Fitting a nanobody to a nucleotidyltransferase

The site on this nucleotidyltransferase posed a mixed chemical problem. Loops, a helix and a strand presented hydrophobic side chains among polar and charged groups, so a binder had to cover the former without stranding the latter away from water or hydrogen-bond partners.

Target sequence: MTDFEGLIRVLVEGQVEFILVGGAAATAHGSSRLTTDLDVVYGRSKQNLDRLASCLAPHHPYLRGAPEGLPFQFDARTLRSGLNFTLITDLGALDLLGEIPGGGRYEDLLPHTIELDLFGVSCRCVTLSRLIDVKRAAGRPKDFDALAELEAIREEQDSGGTQ

Starting nanobody: QVQLVESGGGLVQPGGSLRLSCAASGFAFKNYPMTWVRQAPGKGPEWIAVIIDPIYDYRTDSTKGRFTISRDNAKNTLYLQMTSLKPEDTALYYCAKSPGYPDDDDYRGPGTQVTVSS

Backbone model:
């Protein structure tokens, strides 16, 4: 079971620049669909990669699904070399995404975020409209029900906002 | 749909060389770490190497200096160059999308057999 509060707190207290996307972002916008991973888009500046490596290292990040003995080292060099990492940590499943289809990189998404108070800490989350755009750009059949739910949530918000 | 297809295995004498290929489709190959894993009969899976980008990789100690992992992102293809092959290298070799999990067949190929025998 993924400790969403624990993961978000580690990242925020580590001063990591990240944006909440995926299923947890959908939940923040009112989705009732279950999610098992924390998905974030992270900034790729040298300073941010150093912060990310430092704050997560105590939680033993490793490639999700890899058998023991794989010579994967979670550090800033590895983060600079790659882009998207699907990890398992002591706090659960964490996806570190350097870019996403339809949403781009951290800097591309940043103008399309809101700040949320989650678990007593401030956290950036992609807007509902941009989350819908990202899901649509992925174009996967398994996302059609999630997309329909998000579109319904947006329609309800728009209707209620005029009253 | 993710697809990974290995080729290049076969029977080789000790001291020989082989080059394995893994053709990838159904995902943004260049954005993900890729791995080679082998499984000898009656043994659990053993990670051999992982490649993050064309320049940076990590390799297991047992194959250090004999096996070289590489990728061609333009061709969506992963490679394993094997030299100085030994009988203990006999195994089914397969590629996996990192974080490929050996028990999750949806993210690994069917493998290519390498047999090192005199």
């Amino acid at each position: 079971m993924t400790d969403f509060e624990g993961l978000i707190r580690v990242l925020v207290e580590g001063q990591v620049e990240f944006i909440l996307v995926g299923g947890a972002a959908a939940t923040a916008h009112g989705s009732s669909r279950l999610t098992t991973d924390l998905d974030v888009v992270y900034g790729r500046s040298k300073q941010n990669l150093d912060r990310l490596a430092s704050c997560l290292a105590p939680h033993h990040p490793y490639l999700r699904g890899a058998p023991e003995g794989l010579p994967f080292q979670f550090d800033a060099r590895t983060l600079r070399s790659g882009l998207n990492f699907t990890l398992i940590t002591d706090l659960g499943a964490l996806d570190l995404l350097g870019e996403i289809p339809g949403g781009g990189r951290y800097e591309d998404l940043l103008p399309h975020t809101i700040e949320l108070d989650l678990f007593g800490v401030s956290c950036r989350c992609v807007t509902l409209s941009r989350l819908i755009d990202v899901k649509r750009a992925a174009g996967r059949p398994k996302d059609f029900d999630a997309l329909a739910e998000l579109e319904a949530i947006r329609e309800e918000q728009d209707s209620g906002g005029t009253q | 749909q993710v697809q990974l297809v290995e080729s290049g295995g076969g029977l080789v004498q000790p001291g020989g060389s082989l080059r394995l290929s893994c053709a990838a489709s159904g995902f943004a190959f260049k954005n993900y770490p890729m791995t080679w894993v082998r499984q000898a009969p009656g043994k659990g899976p053993e990670w051999i190497a992982v490649i993050i980008d064309p320049i940076y990789d990590y390799r297991t100690d047992s194959t250090k200096g004999r096996f070289t992992i590489s990728r061609d992102n333009a061709k969506n293809t992963l490679y394993l160059q094997m030299t100085s092959l030994k009988p203990e290298d006999t195994a089914l070799y397969y590629c996996a999308k990192s974080p490929g999990y050996p028990d999750d067949d949806d993210y690994r190929g069917p493998g290519t057999q390498v047999t090192v025998s005199s």

All structures and outcomes here were predicted by computation, and none was measured.

Initially, the binder's CDR1 lay against target Leu83 to Phe85, CDR2 met the helix around target Ser81 and the preceding loop, and CDR3 touched target Thr86. Each trial made substitutions in the template, meaning the best design so far.

Trial 1. Ile52 to Asp in CDR2 with Ser98 to Arg in CDR3 was a step backward in predicted binding. Ile52 had rested against target Ser81, while Ser98 had grazed target Thr86. The variant could not be placed reliably, so a penalty for bringing charges into the interface was only a possible explanation.

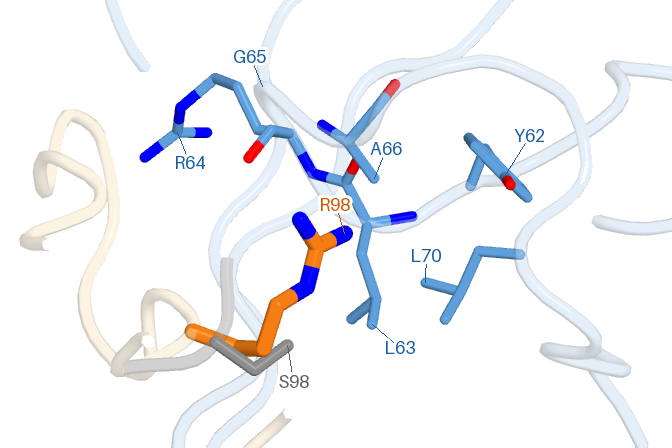
Ser98 to Arg near target Leu63, Arg64 and Gly65, with the old side chain gray, the new one orange and target residues blue. Throughout, dashed lines are the polar contacts of just the one model drawn; the text counts only contacts that most of the models share.

Trial 2. For Tyr56 to Phe and Tyr58 to Trp in CDR2, the computed verdict was unfavorable. Tyr56 had covered target Arg77 and Ser81, while Tyr58 had met target Pro71 and Gln73 and hydrogen-bonded to Thr78. Losing both hydroxyls or adding bulk may have hurt, but the new contacts were uncertain.

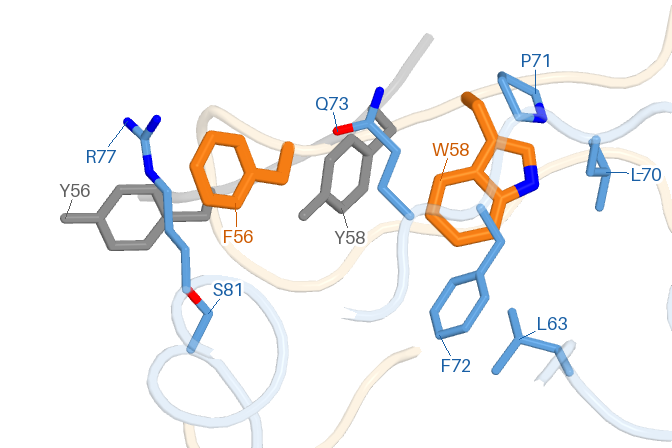
Tyr56 to Phe and Tyr58 to Trp near target Pro71, Gln73, Arg77 and Ser81.

Trial 3. Asn31 to Tyr in CDR1 with Gly100 to Ser in CDR3 made for a worse predicted binder. Asn31 had touched target Leu83 and paired backbones with Asn84, whereas Gly100 had no lasting contact. With no dependable model of the complex, the cause remained unclear.

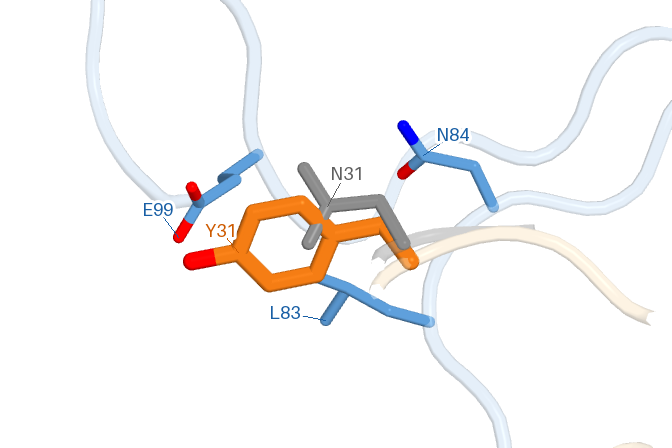
Asn31 to Tyr near target Leu83 and Asn84.

Trial 4. In modelled binding, Ser98 to Arg with Pro99 to Glu fell behind the template. Both original CDR3 residues had touched target Thr86, the serine only lightly. Long, charged replacements may have fitted poorly, although no trustworthy arrangement emerged to show it.

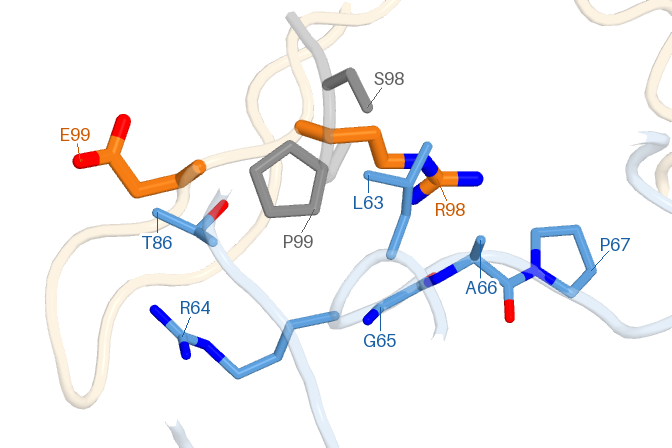
Ser98 to Arg and Pro99 to Glu near target Arg64, Gly65 and Thr86.

Trial 5. Tyr32 to Arg in CDR1 with Pro102 to Ser in CDR3 was predicted to be detrimental. Tyr32 had leaned on target Asn84, while Pro102 lacked a steady partner. Losing the aromatic ring was a plausible cause, but the variant's placement was unresolved.

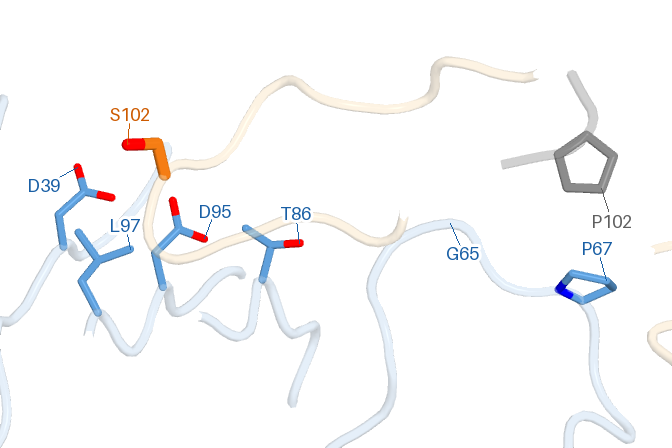
Pro102 to Ser near target Gly65, Thr86 and Asp95.

Trial 6. Asp53 to Ser in CDR2 with Tyr101 to Ser in CDR3 made for a better predicted binder and became the template. Ser53 only brushed target Ser81, where aspartate had packed, and Ser101 skimmed target Asp37 and Arg64, whereas tyrosine had held no steady contact. Elsewhere, binder Pro99 stopped packing against target Thr86, but the binder's Gly100 backbone gained a hydrogen bond to target Arg64, and binder Asp104 a salt bridge to target Lys142. The smaller side chains may have let CDR3 settle differently.

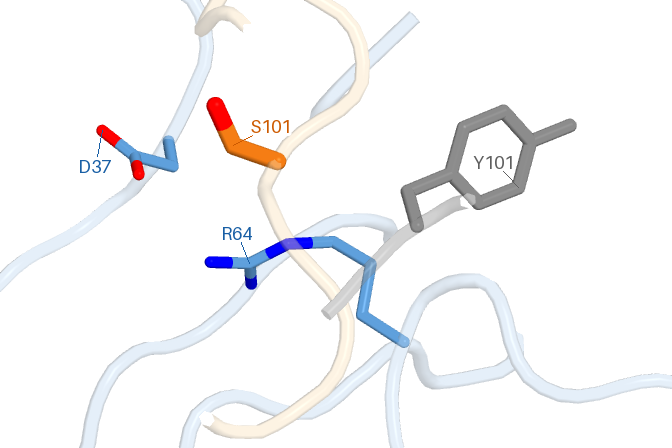
Tyr101 to Ser near target Asp37 and Arg64.

Trial 7. Pro99 to Leu with Asp105 to Tyr, both in CDR3, was a setback for predicted binding. Leucine kept proline's contacts with target Arg64, Gly65 and Thr86, and position 105 still scarcely reached target Lys142. Target Asn84 gained packing from binder Asn31 but lost its hydrogen bond with binder Tyr32, suggesting an indirect cost.

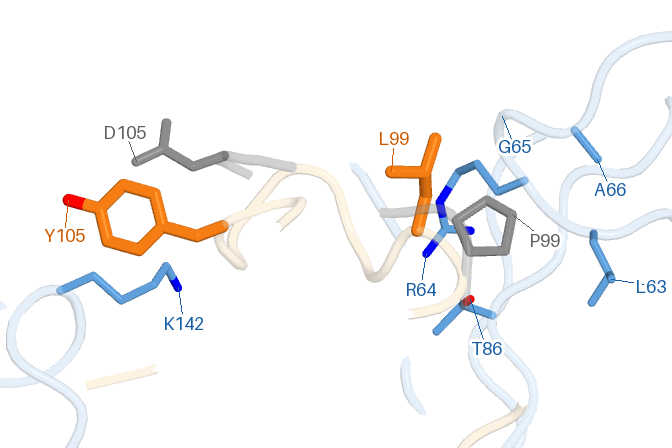
Pro99 to Leu and Asp105 to Tyr near target Arg64, Thr86 and Lys142.

Trial 8. For Tyr56 to Arg, Tyr58 to Phe and Ser98 to Asn, the computed verdict was beneficial, and all three were kept. Arg56 formed a salt bridge with target Asp75, despite the nearby positive charge of target Arg77. Phe58 retained its packing but gave up hydrogen bonds to target Gln73 and Thr78. Asn98 hydrogen-bonded to the backbone and side chain of target Thr86, which serine had merely grazed. The new polar contacts presumably outweighed the losses.

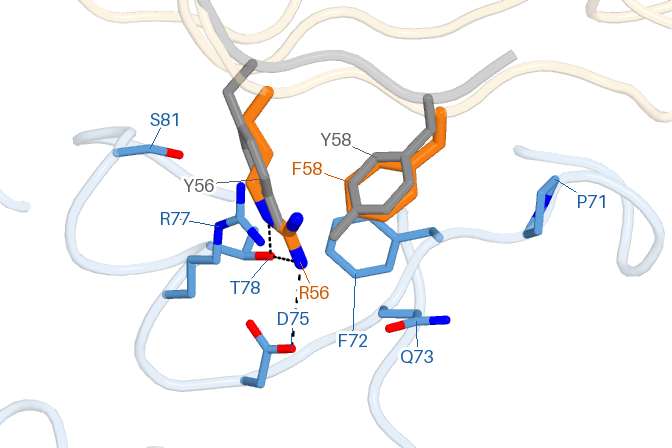
Tyr56 to Arg and Tyr58 to Phe near target Gln73, Asp75, Arg77 and Thr78.

Trial 9. Pro33 to Tyr in CDR1 with Asp105 to Trp left predicted binding about the same, so the template stood. Tyr33 replaced proline's light contacts with packing against target Leu63 and Phe85 and hydrogen bonds to Thr86, while Trp105 found no stable partner. However, binder Asn98 and Gly100 lost their bonds to target Thr86 and Arg64, respectively, apparently cancelling the gains.

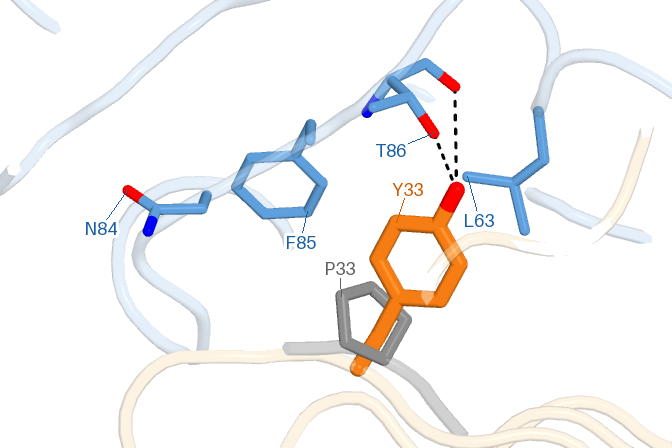
Pro33 to Tyr near target Leu63, Phe85 and Thr86.

Trial 10. Arg56 to Tyr with Phe58 to Met improved modelled binding and gave the next template. Tyr56 lay against target Arg77, Thr78 and Ser81, sacrificing the salt bridge but removing the pairing of like charges. Met58 kept contact with target Pro71, Phe72 and Gln73. Relieved repulsion, methionine's flexibility or both could have helped.

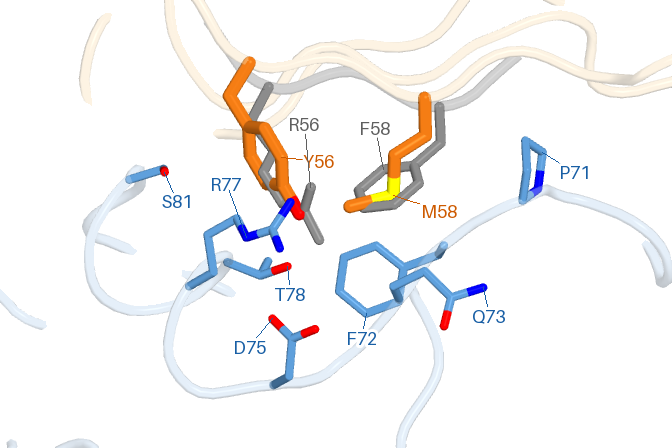
Arg56 to Tyr and Phe58 to Met near target Phe72, Asp75 and Arg77.

Trial 11. Tyr56 to Thr, Asn98 to Asp and Pro99 to Tyr were together predicted to be strongly detrimental. Thr56 hydrogen-bonded to target Ser81 but no longer reached Arg77 or Thr78. Asp98 lost the bonds to target Thr86, and Tyr99 left target Arg64 for Leu63 and Thr86. CDR1 also lost contacts, so the damage appeared widely spread.

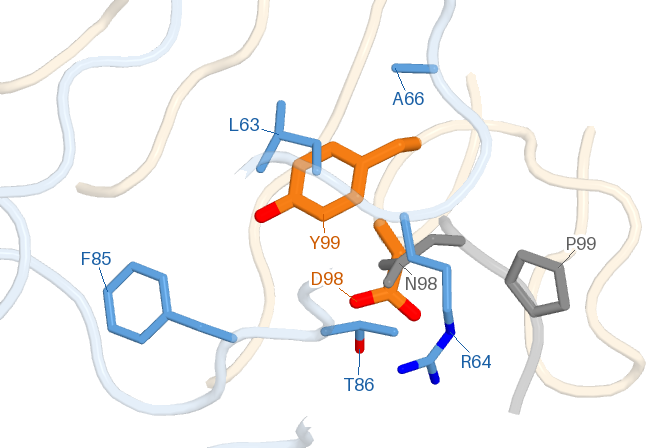
Asn98 to Asp and Pro99 to Tyr near target Leu63, Arg64 and Thr86.

Trial 12. Met58 to Phe with Asn98 to Asp made for a weaker predicted binder. Phe58 touched the same target residues as methionine. Asp98 bonded to the side chain of target Thr86 but not its backbone, perhaps because aspartate lacks asparagine's hydrogen-bond donor. Neither substitution's share was isolated.

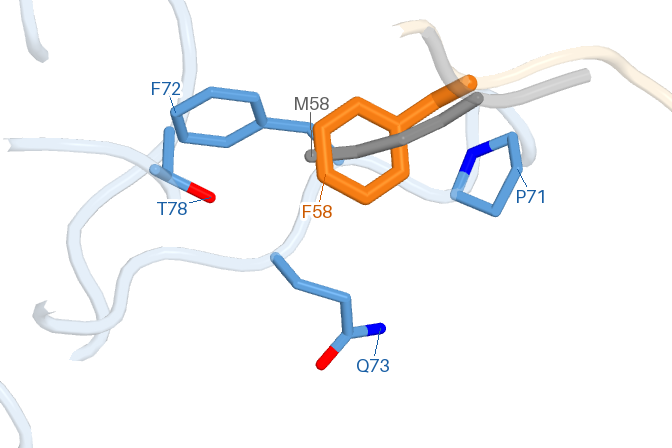
Met58 to Phe near target Pro71, Phe72 and Gln73.

Trial 13. Tyr32 to Lys with Asn98 to Leu was a large step backward in expected binding. Tyr32 had hydrogen-bonded to target Asn84, and Asn98 to target Thr86. Disturbing both holds on this strand was a likely cause, though the variant had no reliable placement.

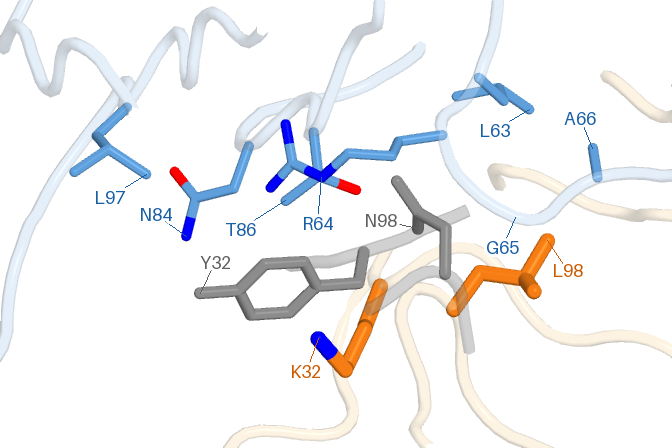
Tyr32 to Lys and Asn98 to Leu near target Asn84 and Thr86.

Trial 14. For Pro33 to Leu with Ser101 to Tyr, the computed verdict was sharply unfavorable. Leu33 still met target Phe85, and Tyr101 only skimmed target Asp95. Yet binder Asn31 and Tyr32 both lost their hydrogen bonds to target Asn84, suggesting that added bulk had displaced CDR1.

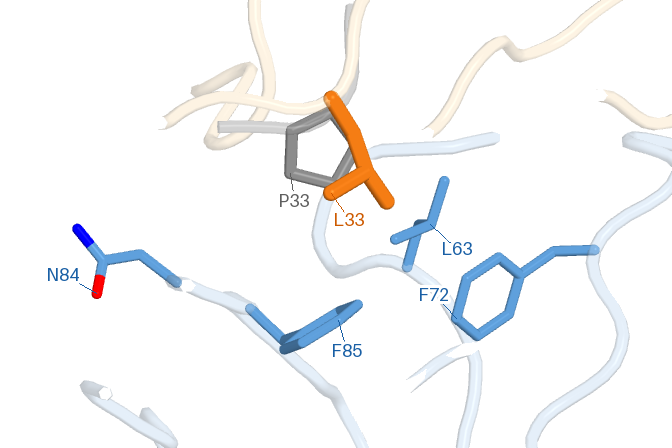
Pro33 to Leu near target Asn84 and Phe85.

Trial 15. Asn98 to Tyr with Pro102 to Gln made for a far worse predicted binder. Tyr98 pressed against target Thr86 without asparagine's hydrogen bonds, and Gln102 lost the packing that proline had by then acquired with target Thr36 and Asp37. Binder Val50 also parted from target Leu63. Any of these losses could have contributed.

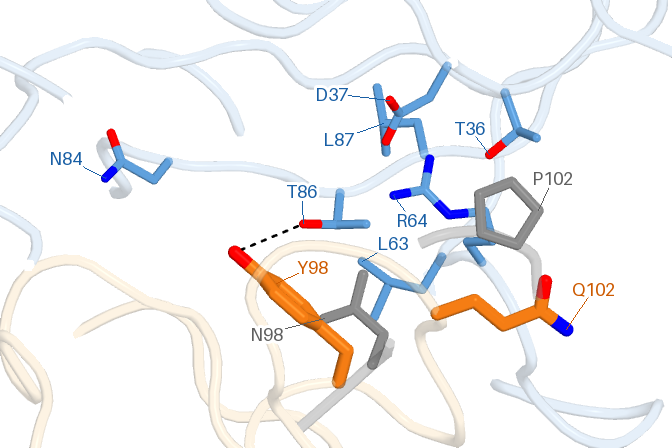
Asn98 to Tyr and Pro102 to Gln near target Thr36, Asp37 and Thr86.

Trial 16. Asn98 to Ser with Pro99 to Gly improved on the template in predicted binding, and both were kept. Ser98 gave up the hydrogen bonds to target Thr86, while Gly99 exchanged proline's contacts with target Arg64 for a backbone-to-backbone bond with Ala66. Binder Pro45 gained contact with target Pro67, although some packing was lost elsewhere. Small, flexible residues may have let CDR3 follow this target loop more closely.

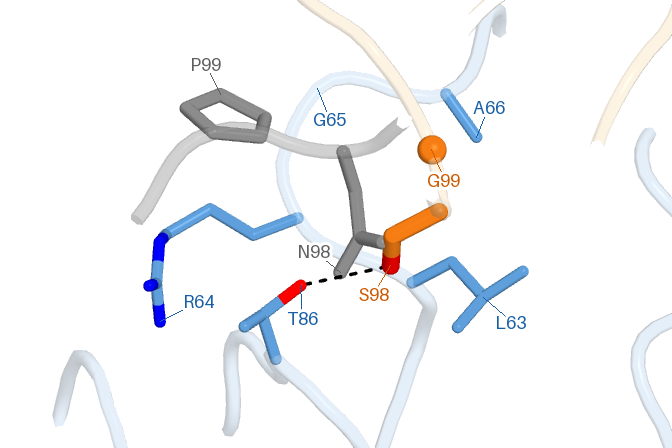
Asn98 to Ser and Pro99 to Gly near target Arg64, Ala66 and Thr86.

That variant was the best overall, predicted to bind far better than the start. Its net substitutions were Asp53 to Ser, Tyr58 to Met, Pro99 to Gly and Tyr101 to Ser.

Final nanobody: QVQLVESGGGLVQPGGSLRLSCAASGFAFKNYPMTWVRQAPGKGPEWIAVIISPIYDMRTDSTKGRFTISRDNAKNTLYLQMTSLKPEDTALYYCAKSGGSPDDDDYRGPGTQVTVSS

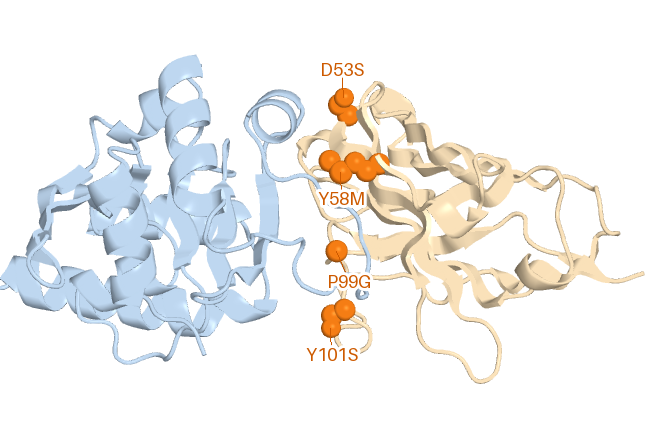
The final complex, with the target pale blue, the binder pale orange and side chains that differ from the start as orange spheres.

The predictions favored a binder that held three parts of the target. Along the strand, binder Asn31 supplied a backbone bond and Tyr32 a hydrogen-bonding aromatic ring to target Asn84, while compact Pro33 met target Phe85. At the helix, binder Ile52 and Tyr56 gave uncharged packing against target Thr78 and Ser81, with flexible Met58 extending over target Phe72 and Gln73. Around target Pro67 and Leu70, the binder's Val37, Pro45, Trp47 and Val50 formed a hydrophobic face, beside the backbone bond from Gly99.

The models also favored small residues at binder positions 53, 98, 99 and 101, with asparagine workable at 98. They disfavored combinations that put charge or bulk at 98 or 99, replaced Tyr32 with a basic residue, or broke CDR1's bonds to target Asn84. Because substitutions always came in groups, each preference at a single position remained an inference.